Side-chain replacements in a minibinder against a TIGR01244 family phosphatase

The target is a TIGR01244 family phosphatase from Cellvibrionales.

Target sequence: MIYLFVREQELAMTTNPIMHLTEKVSVMGQVSPEQIAALKAEGFTTVMCNRPDHEDPGQPTMDELAGACEEYGLRFVRYPLTMMNFPGDDVAGMAEEFEPETGKVLAYCRTGTRSANLWILTLAGDARLTAFAAAERYGINTMSARQLG

Starting binder sequence: QNFTPEQREAILALMYGDYKIDYKWNREKYSEKKRDQLEKLFDEQRSVMEAGKVTDENLRRFAESYADILRQ

Computed backbone of the complex, before any changes:
């Protein structure tokens, strides 16, 4: 009984995995304020939001995530992406945010897909080729970065 | 700004795929009625995508319908 309950809990916890693209850059789907403490404990120092508020009912707001990040001393970066604005108008600024002075960056949107494609677009040359491979190992659709890059 | 048709299609496909992944992750949380409604919505949108008829307005309506079903 406990074994089956634990297995059900483990399966539920894998529906929004952290996808580690490099030692310093990870992406995932929607983050909850309750997850910020664990992200801090794993060495993340920046959380980047690539999702506008109010895409889905019950979605935590950027203000809620920013409050949780402030409580635990993480930098919170707001860079929401939609089908109308992708990849946004400050890709160069986001390139800097993906390279924090210390620690690691977690970027999120609904599923991590927008965040991963943005990250690839911040890179050039061989680094971009390596980034495609890293994202594609997780099954991330990288076609928007390929077509825009 | 001035994306080619191929670039625009890739952006719209990214956003459509985002909903497919989200549904795959969350569908066990939904009632059977809600799953049936969402699957019909996906079936209709897949036809639009395969016919090459996707537009910004079409995908925006898809996204609104998705959210409306979740609110039910």

Every structure and outcome here reflects how a prediction model sees the interface, and none is a laboratory measurement.

Trial 1 applies Arg8Tyr, Ala10His and Arg71Tyr to the starting binder, and the predicted effect is strongly negative. Originally, Arg8 in helix 1 hydrogen-bonds to the backbone of target Met83, Ala10 fits against target Met143, Ser144 and Gln147, and Arg71 in helix 3 meets target Pro57. The variant cannot be placed reliably. Histidine may be too bulky for the alanine site, but its effect cannot be separated from the others.

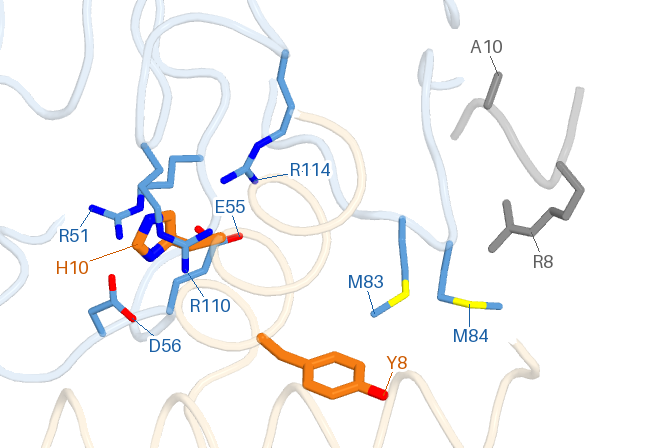
Ala10His and Arg8Tyr are overlaid on the earlier pose near target Met83, Met84 and Arg114, with old side chains gray, new ones orange and target residues blue. Here and below, any dashes link polar atoms that lie close in one sampled model; the discussion ignores those that don't recur across predictions.

In trial 2, Leu14Tyr, Asp18Asn and Asp56Ser together are predicted to be severely damaging. Binder Leu14 rests against target Thr113, Asn117 and Ser144. Asp18, although close to the like-charged target Glu55, forms salt bridges with target Arg110 and Arg114 and a hydrogen bond to Thr111. The binder's Asp56 only grazes the target. No dependable arrangement emerges for the variant, so crowding by tyrosine and the loss of charge at position 18 remain possible explanations only.

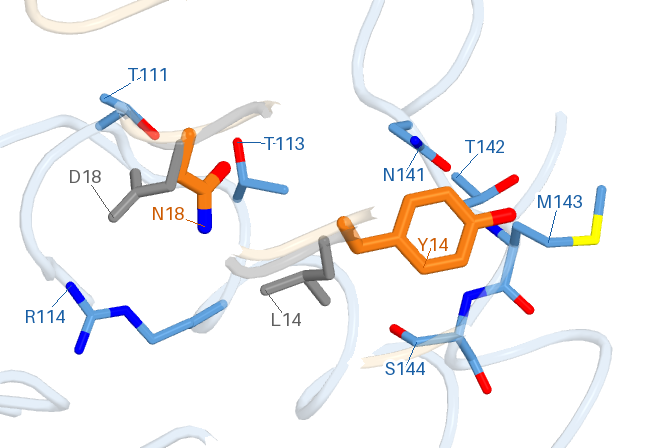
Leu14Tyr and Asp18Asn are overlaid on the earlier pose beside target Thr111, Thr113, Arg114 and Ser144.

Trp25Arg, alone in trial 3, comes out far behind in the prediction. The tryptophan in helix 1 covers target Thr15, Asn16, Pro17 and Thr111. Arginine keeps only Thr111, adding a hydrogen bond to its backbone, and binder Ala10 loses contact with target Ser144. In this background, the new bond apparently does not make up for the broad ring surface.

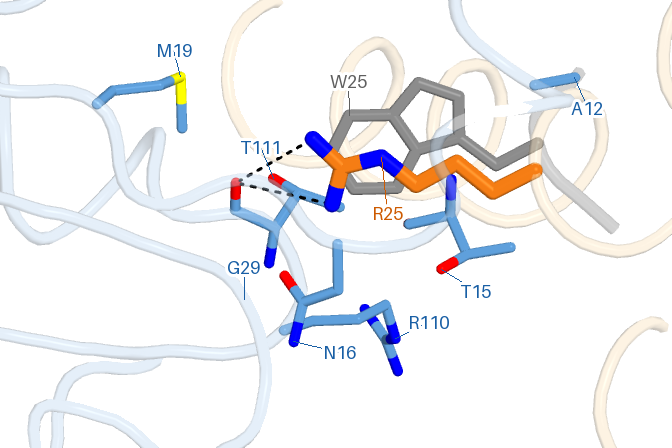
Trp25Arg is shown with target Thr15, Asn16 and Thr111.

Trial 4 tests Lys29Arg, which is predicted to be tolerated, with essentially no change. Neither side chain at this helix 1 position holds a lasting contact with the target, and the positive charge is conserved. The replacement is not kept.

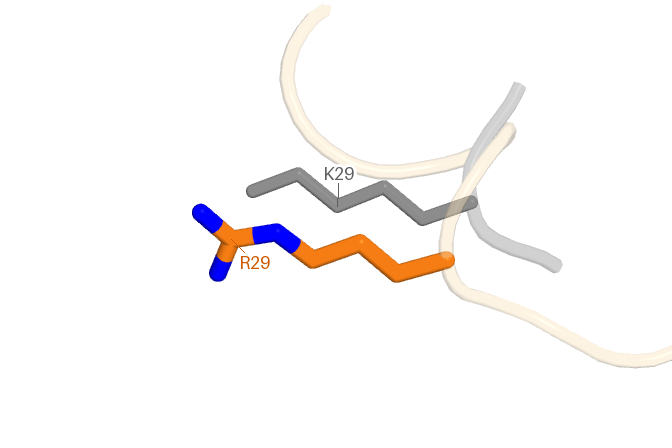
Lys29Arg is shown with no target residue near enough to draw.

Phe3Tyr, in trial 5, comes out about level in the prediction. Both rings, in the binder's N-terminal loop, lie against target Leu148, and tyrosine, with its extra hydroxyl, adds a hydrogen bond to the backbone of target Phe86. That bond brings no evident gain here, so the starting sequence remains the working design.

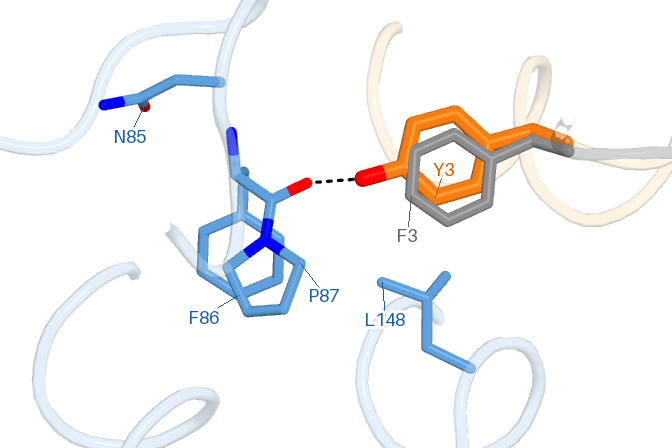
Phe3Tyr is shown beside target Phe86 and Leu148.

Trial 6 combines Ile21Tyr, Ala67Ile and Arg71Asp, giving a variant that is much less likely to bind, by the model. In the working design, Ile21 contacts target Thr111, while Ala67 and Arg71 in helix 3 lie by the target loop from Glu55 to Pro57. The variant's position on the target is uncertain. Larger residues at 21 and 67 might not fit, and aspartate could be repelled by that acidic loop, but no single cause is isolated.

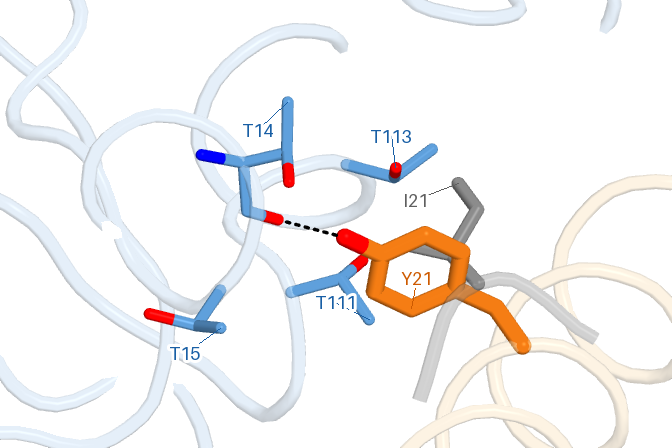
Ile21Tyr is shown near target Thr15, Thr111 and Thr113.

In trial 7, the combination of Phe3Tyr, Glu9Met and Trp25Arg is predicted to be advantageous. The binder shifts, and Tyr3 hydrogen-bonds to the backbone of target Met84 and Phe86 while lying against Met84 and Leu148. Met9 brushes target Met143, whereas glutamate had no lasting partner. Arg25 meets target Thr15 and bonds to the backbone of Thr111. Elsewhere, binder Ala13 gains target Met143 and Leu14 gains target Met83 and Arg114, while binder Gln7 and Arg8 lose their hydrogen bonds to the target backbone.

All three replacements enter the working design. Since Phe3Tyr alone is neutral and Trp25Arg alone is strongly unfavorable, the gain seems to depend on Met9 or on the replacements acting together in the shifted arrangement. A replacement's effect in one background can therefore be a poor guide to another.

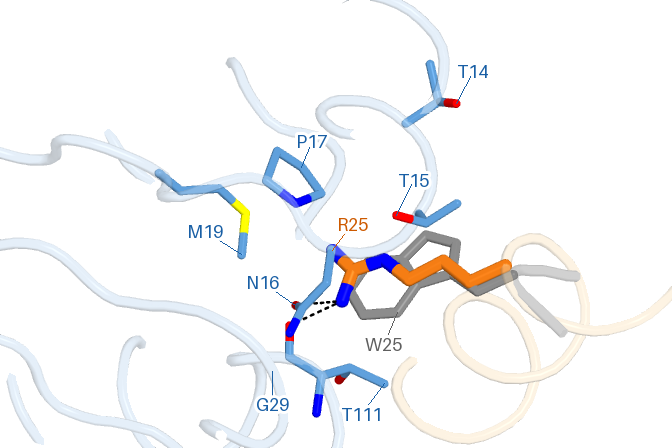
Trp25Arg is shown among target Thr15, Asn16, Pro17 and Thr111.

Trial 8 introduces Glu6Asp, Ala10Met and Leu59Lys, and the variant is predicted to bind far worse than the new working design. Glu6 only skims target Gln147, but Ala10 sits against the target helix carrying Met143, Ser144 and Gln147, and Leu59 in helix 3 meets target Met84. The model finds no convincing complex. Methionine may overfill position 10, or lysine may put charge into a nonpolar contact.

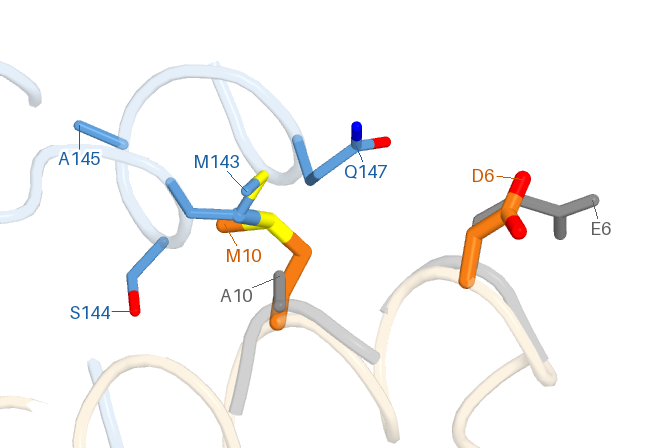
Ala10Met and Glu6Asp are shown beside target Met143, Ser144 and Gln147.

For Leu14Ile, Leu59Arg and Leu70Arg in trial 9, the predicted effect is strongly negative. Ile14 retains most of leucine's partners, exchanging target Thr113 for Asn117. Arg59 still reaches target Met84, although binder Tyr3 no longer rests on that residue, and Arg70 turns a marginal contact with target Asp56 into a salt bridge. These modest changes do not readily explain so large a loss. Isoleucine's lower helix propensity, or the removal of leucines that could support the binder's fold, may contribute.

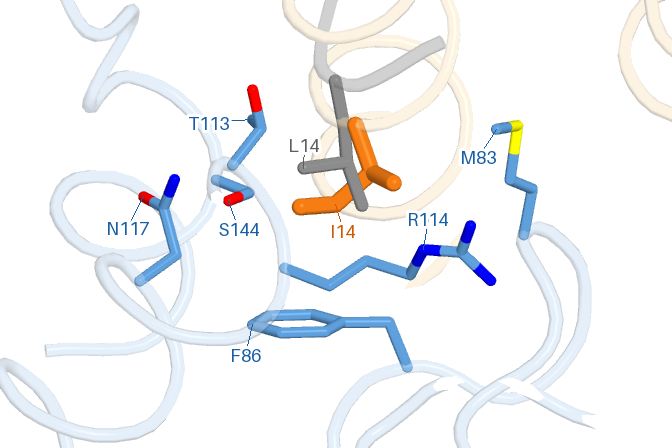
Leu14Ile is shown among target Met83, Phe86, Thr113, Arg114, Asn117 and Ser144.

Trial 10, with Ala13Gly, Met15Phe and Tyr19Arg, comes out behind in the prediction. Gly13 gives up alanine's contact with target Met143, while Phe15 extends from target Met83 to Thr82 and Arg114. Where Tyr19 lay against target Arg110, Arg19 brings a like charge close. The binder moves, restoring a salt bridge from Asp18 to target Arg114 but drawing Leu14 and Asp18 off target Met83. Charge repulsion and a flexible glycine within the helix are both plausible costs.

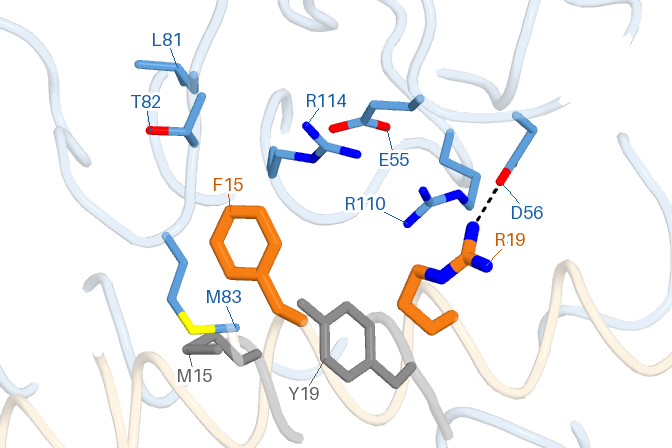
Met15Phe and Tyr19Arg are shown with target Thr82, Met83, Arg110 and Arg114.

Leu59Ala, the sole replacement in trial 11, is predicted to be highly damaging. Leucine reaches from helix 3 to target Met84, and with alanine there the model cannot settle on a placement for the binder. This trial isolates position 59 and suggests that it needs a sizeable nonpolar side chain, either to cover Met84 or to hold the binder's helices together. The losses with lysine and arginine fit that reading, although both came with other replacements.

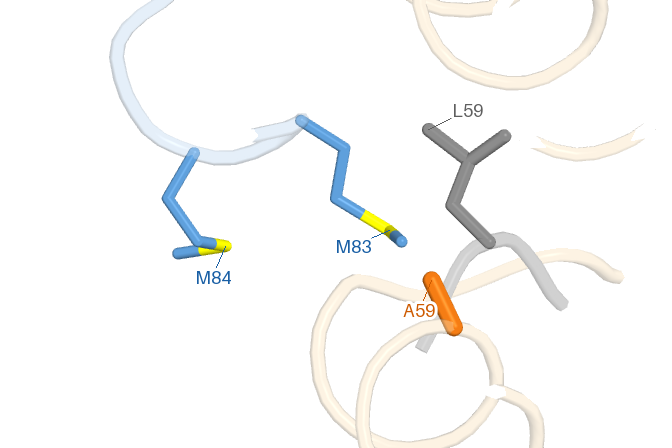
Leu59Ala is shown next to target Met83 and Met84.

With Tyr3Val, Gln7Met and Ala10Leu in trial 12, the design is less likely to bind, by the model. Valine cannot make tyrosine's hydrogen bonds to the backbone of target Met84 and Phe86. Met7 has only a faint contact with target Leu148, which glutamine rested against, and Leu10 keeps target Met143 and Gln147 but loses Ser144. As the binder shifts, Leu70 gains target Asp56 and Pro57, while Leu14 leaves target Phe86 and Arg114. Poorer seating of the loop and helix 1 may account for the result.

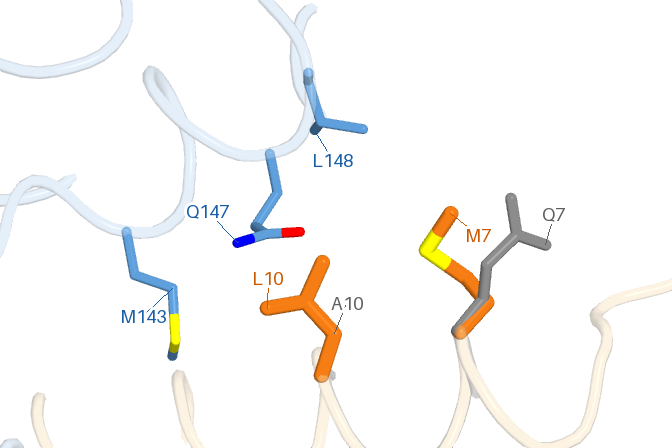
Ala10Leu and Gln7Met are shown near target Met143, Gln147 and Leu148, with the old binder overlaid on the new pose.

Trial 13 makes the replacements Tyr3Arg, Met15Ala and Arg71Gly, and the variant is predicted to bind much worse. Arg3 loses the tyrosine's backbone hydrogen bonds and merely grazes target Met84. Ala15 scarcely reaches target Met83, which methionine covered, and Gly71 gives up already faint contacts with target His54, Glu55 and Pro57. Thinner coverage around target Met83 and Met84 is a likely cause, though the individual shares are unknown.

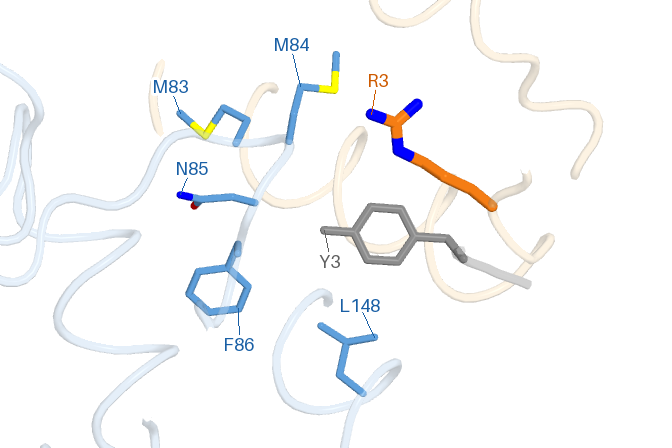
Tyr3Arg is shown with target Met84, Phe86 and Leu148.

Glu6Lys, in trial 14, comes out ahead in the prediction and joins the working design. The position lies at the rim of the interface, early in helix 1, where glutamate brushes target Gln147 and lysine brushes Gln147 and Leu148. Farther along, binder Asp22 gains a salt bridge with target Arg110, and Arg25 loses its bond to the backbone of target Thr111. The local contacts do not explain the gain, which may reflect the altered charge or a small adjustment of the helix.

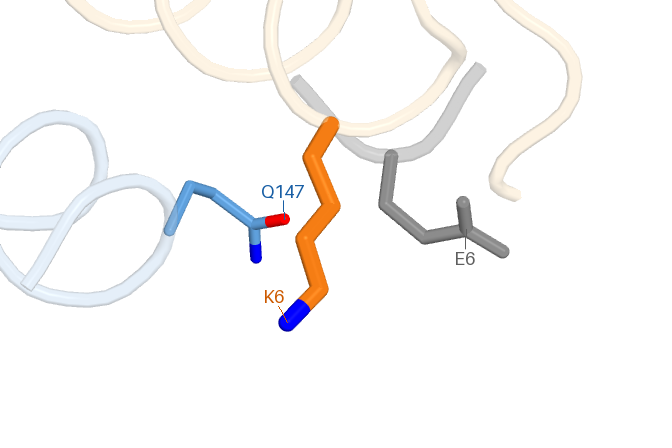
Glu6Lys is shown beside target Gln147.

Trial 15 tests Lys6Phe, and the predicted effect is negative. Phenylalanine touches target Gln147 and Leu148 as lightly as lysine does. Elsewhere, binder Ile21, Arg25 and Tyr30 gain contacts with target Ile140, Pro17 and Arg110, respectively, while Arg25 loses a hydrogen bond to target Asn16. The added contacts bring no net benefit, and this rim position may simply suit lysine better than a nonpolar ring with little to rest on.

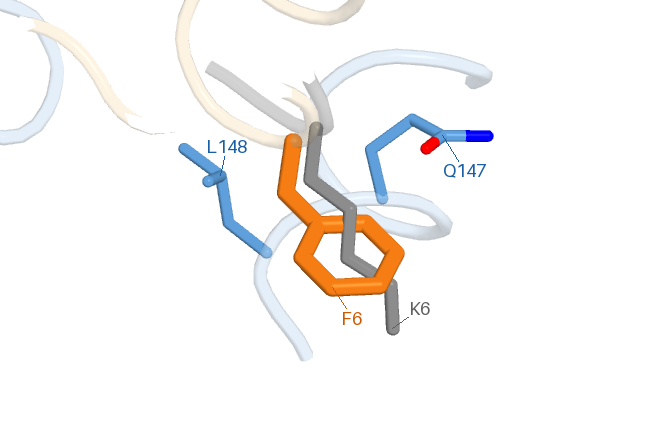
Lys6Phe is shown beside target Gln147 and Leu148.

In trial 16, Lys29Arg is applied to the current working design and is predicted to be tolerated, without benefit. As before, neither residue engages the target consistently, and lysine stays.

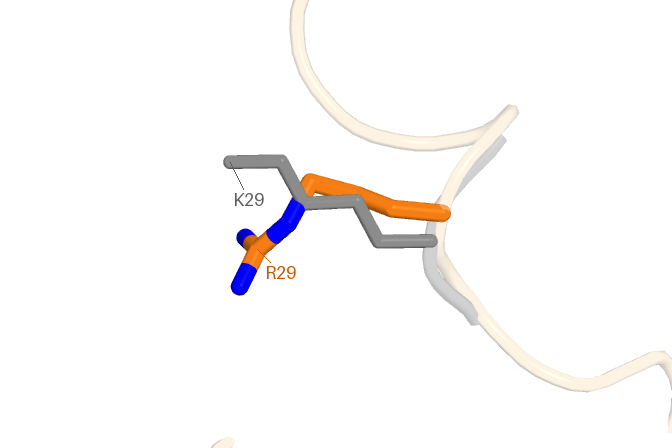
Lys29Arg is shown with no target residue within drawing distance.

Gly17Ser, in trial 17, makes the design far less likely to bind, by the model. Glycine in helix 1 lies lightly against target Thr113 and Asn141. Serine makes fuller contact with Asn141, but binder Leu14 loses target Asn117, and Asp22 approaches the like-charged target Asp56. The helix may pass so close to the target here that even a small side chain disturbs its seating.

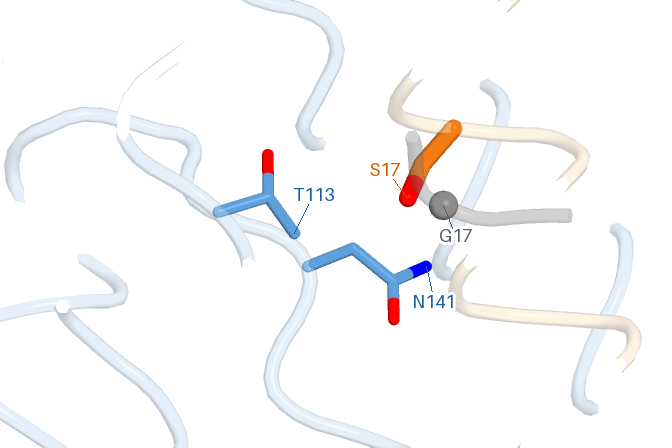
Gly17Ser is shown with target Thr113 and Asn141.

The best design overall is that of trial 14, carrying Phe3Tyr, Glu6Lys, Glu9Met and Trp25Arg. It is predicted to bind far better than the starting binder, and its interface is modelled with confidence.

Final binder sequence: QNYTPKQRMAILALMYGDYKIDYKRNREKYSEKKRDQLEKLFDEQRSVMEAGKVTDENLRRFAESYADILRQ

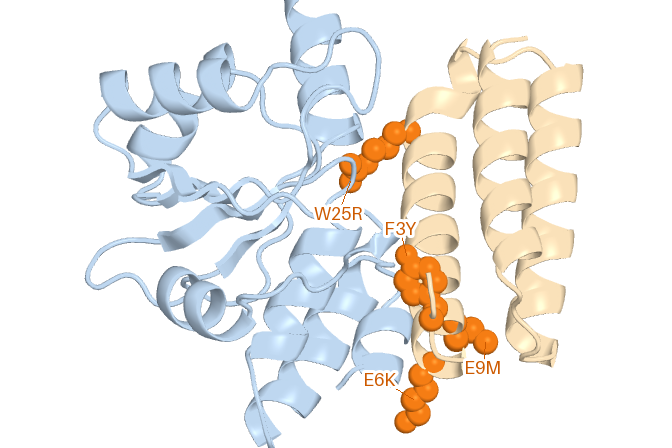
The whole final complex is shown with the target pale blue, the binder pale orange and the side chains that differ from the start as orange spheres.

Against this target, the predictions favor a closely seated helix 1 with a nonpolar center. Binder Leu14 lies among target Met83, Phe86, Arg114, Asn117 and Ser144, while Ile11 and Met15 also cover Met83. Small residues accompany them: glycine at 17 and, on weaker evidence from combined replacements, alanine at 10 and 13. Leucine is strongly preferred to alanine at 59, perhaps partly for the fold, since it is not among the final model's main contacts.

Around that center, the favored design places the acidic Asp18 and Asp22 against target Arg110, and Ile21 against target Thr111. Tyr3 bonds to the backbone of target Met84, Met9 rests on target Gln147, and Arg25 bonds to target Thr15 and Asn16, although these three replacements are supported only as a set. Lysine is preferred to glutamate or phenylalanine at 6. The predictions disfavor serine at 17 and Trp25Arg on its own. Less certainly, they also disfavor bulk at 10, charge at 59, a positive residue at 19, and removal of the ring at 3 or the acid at 18.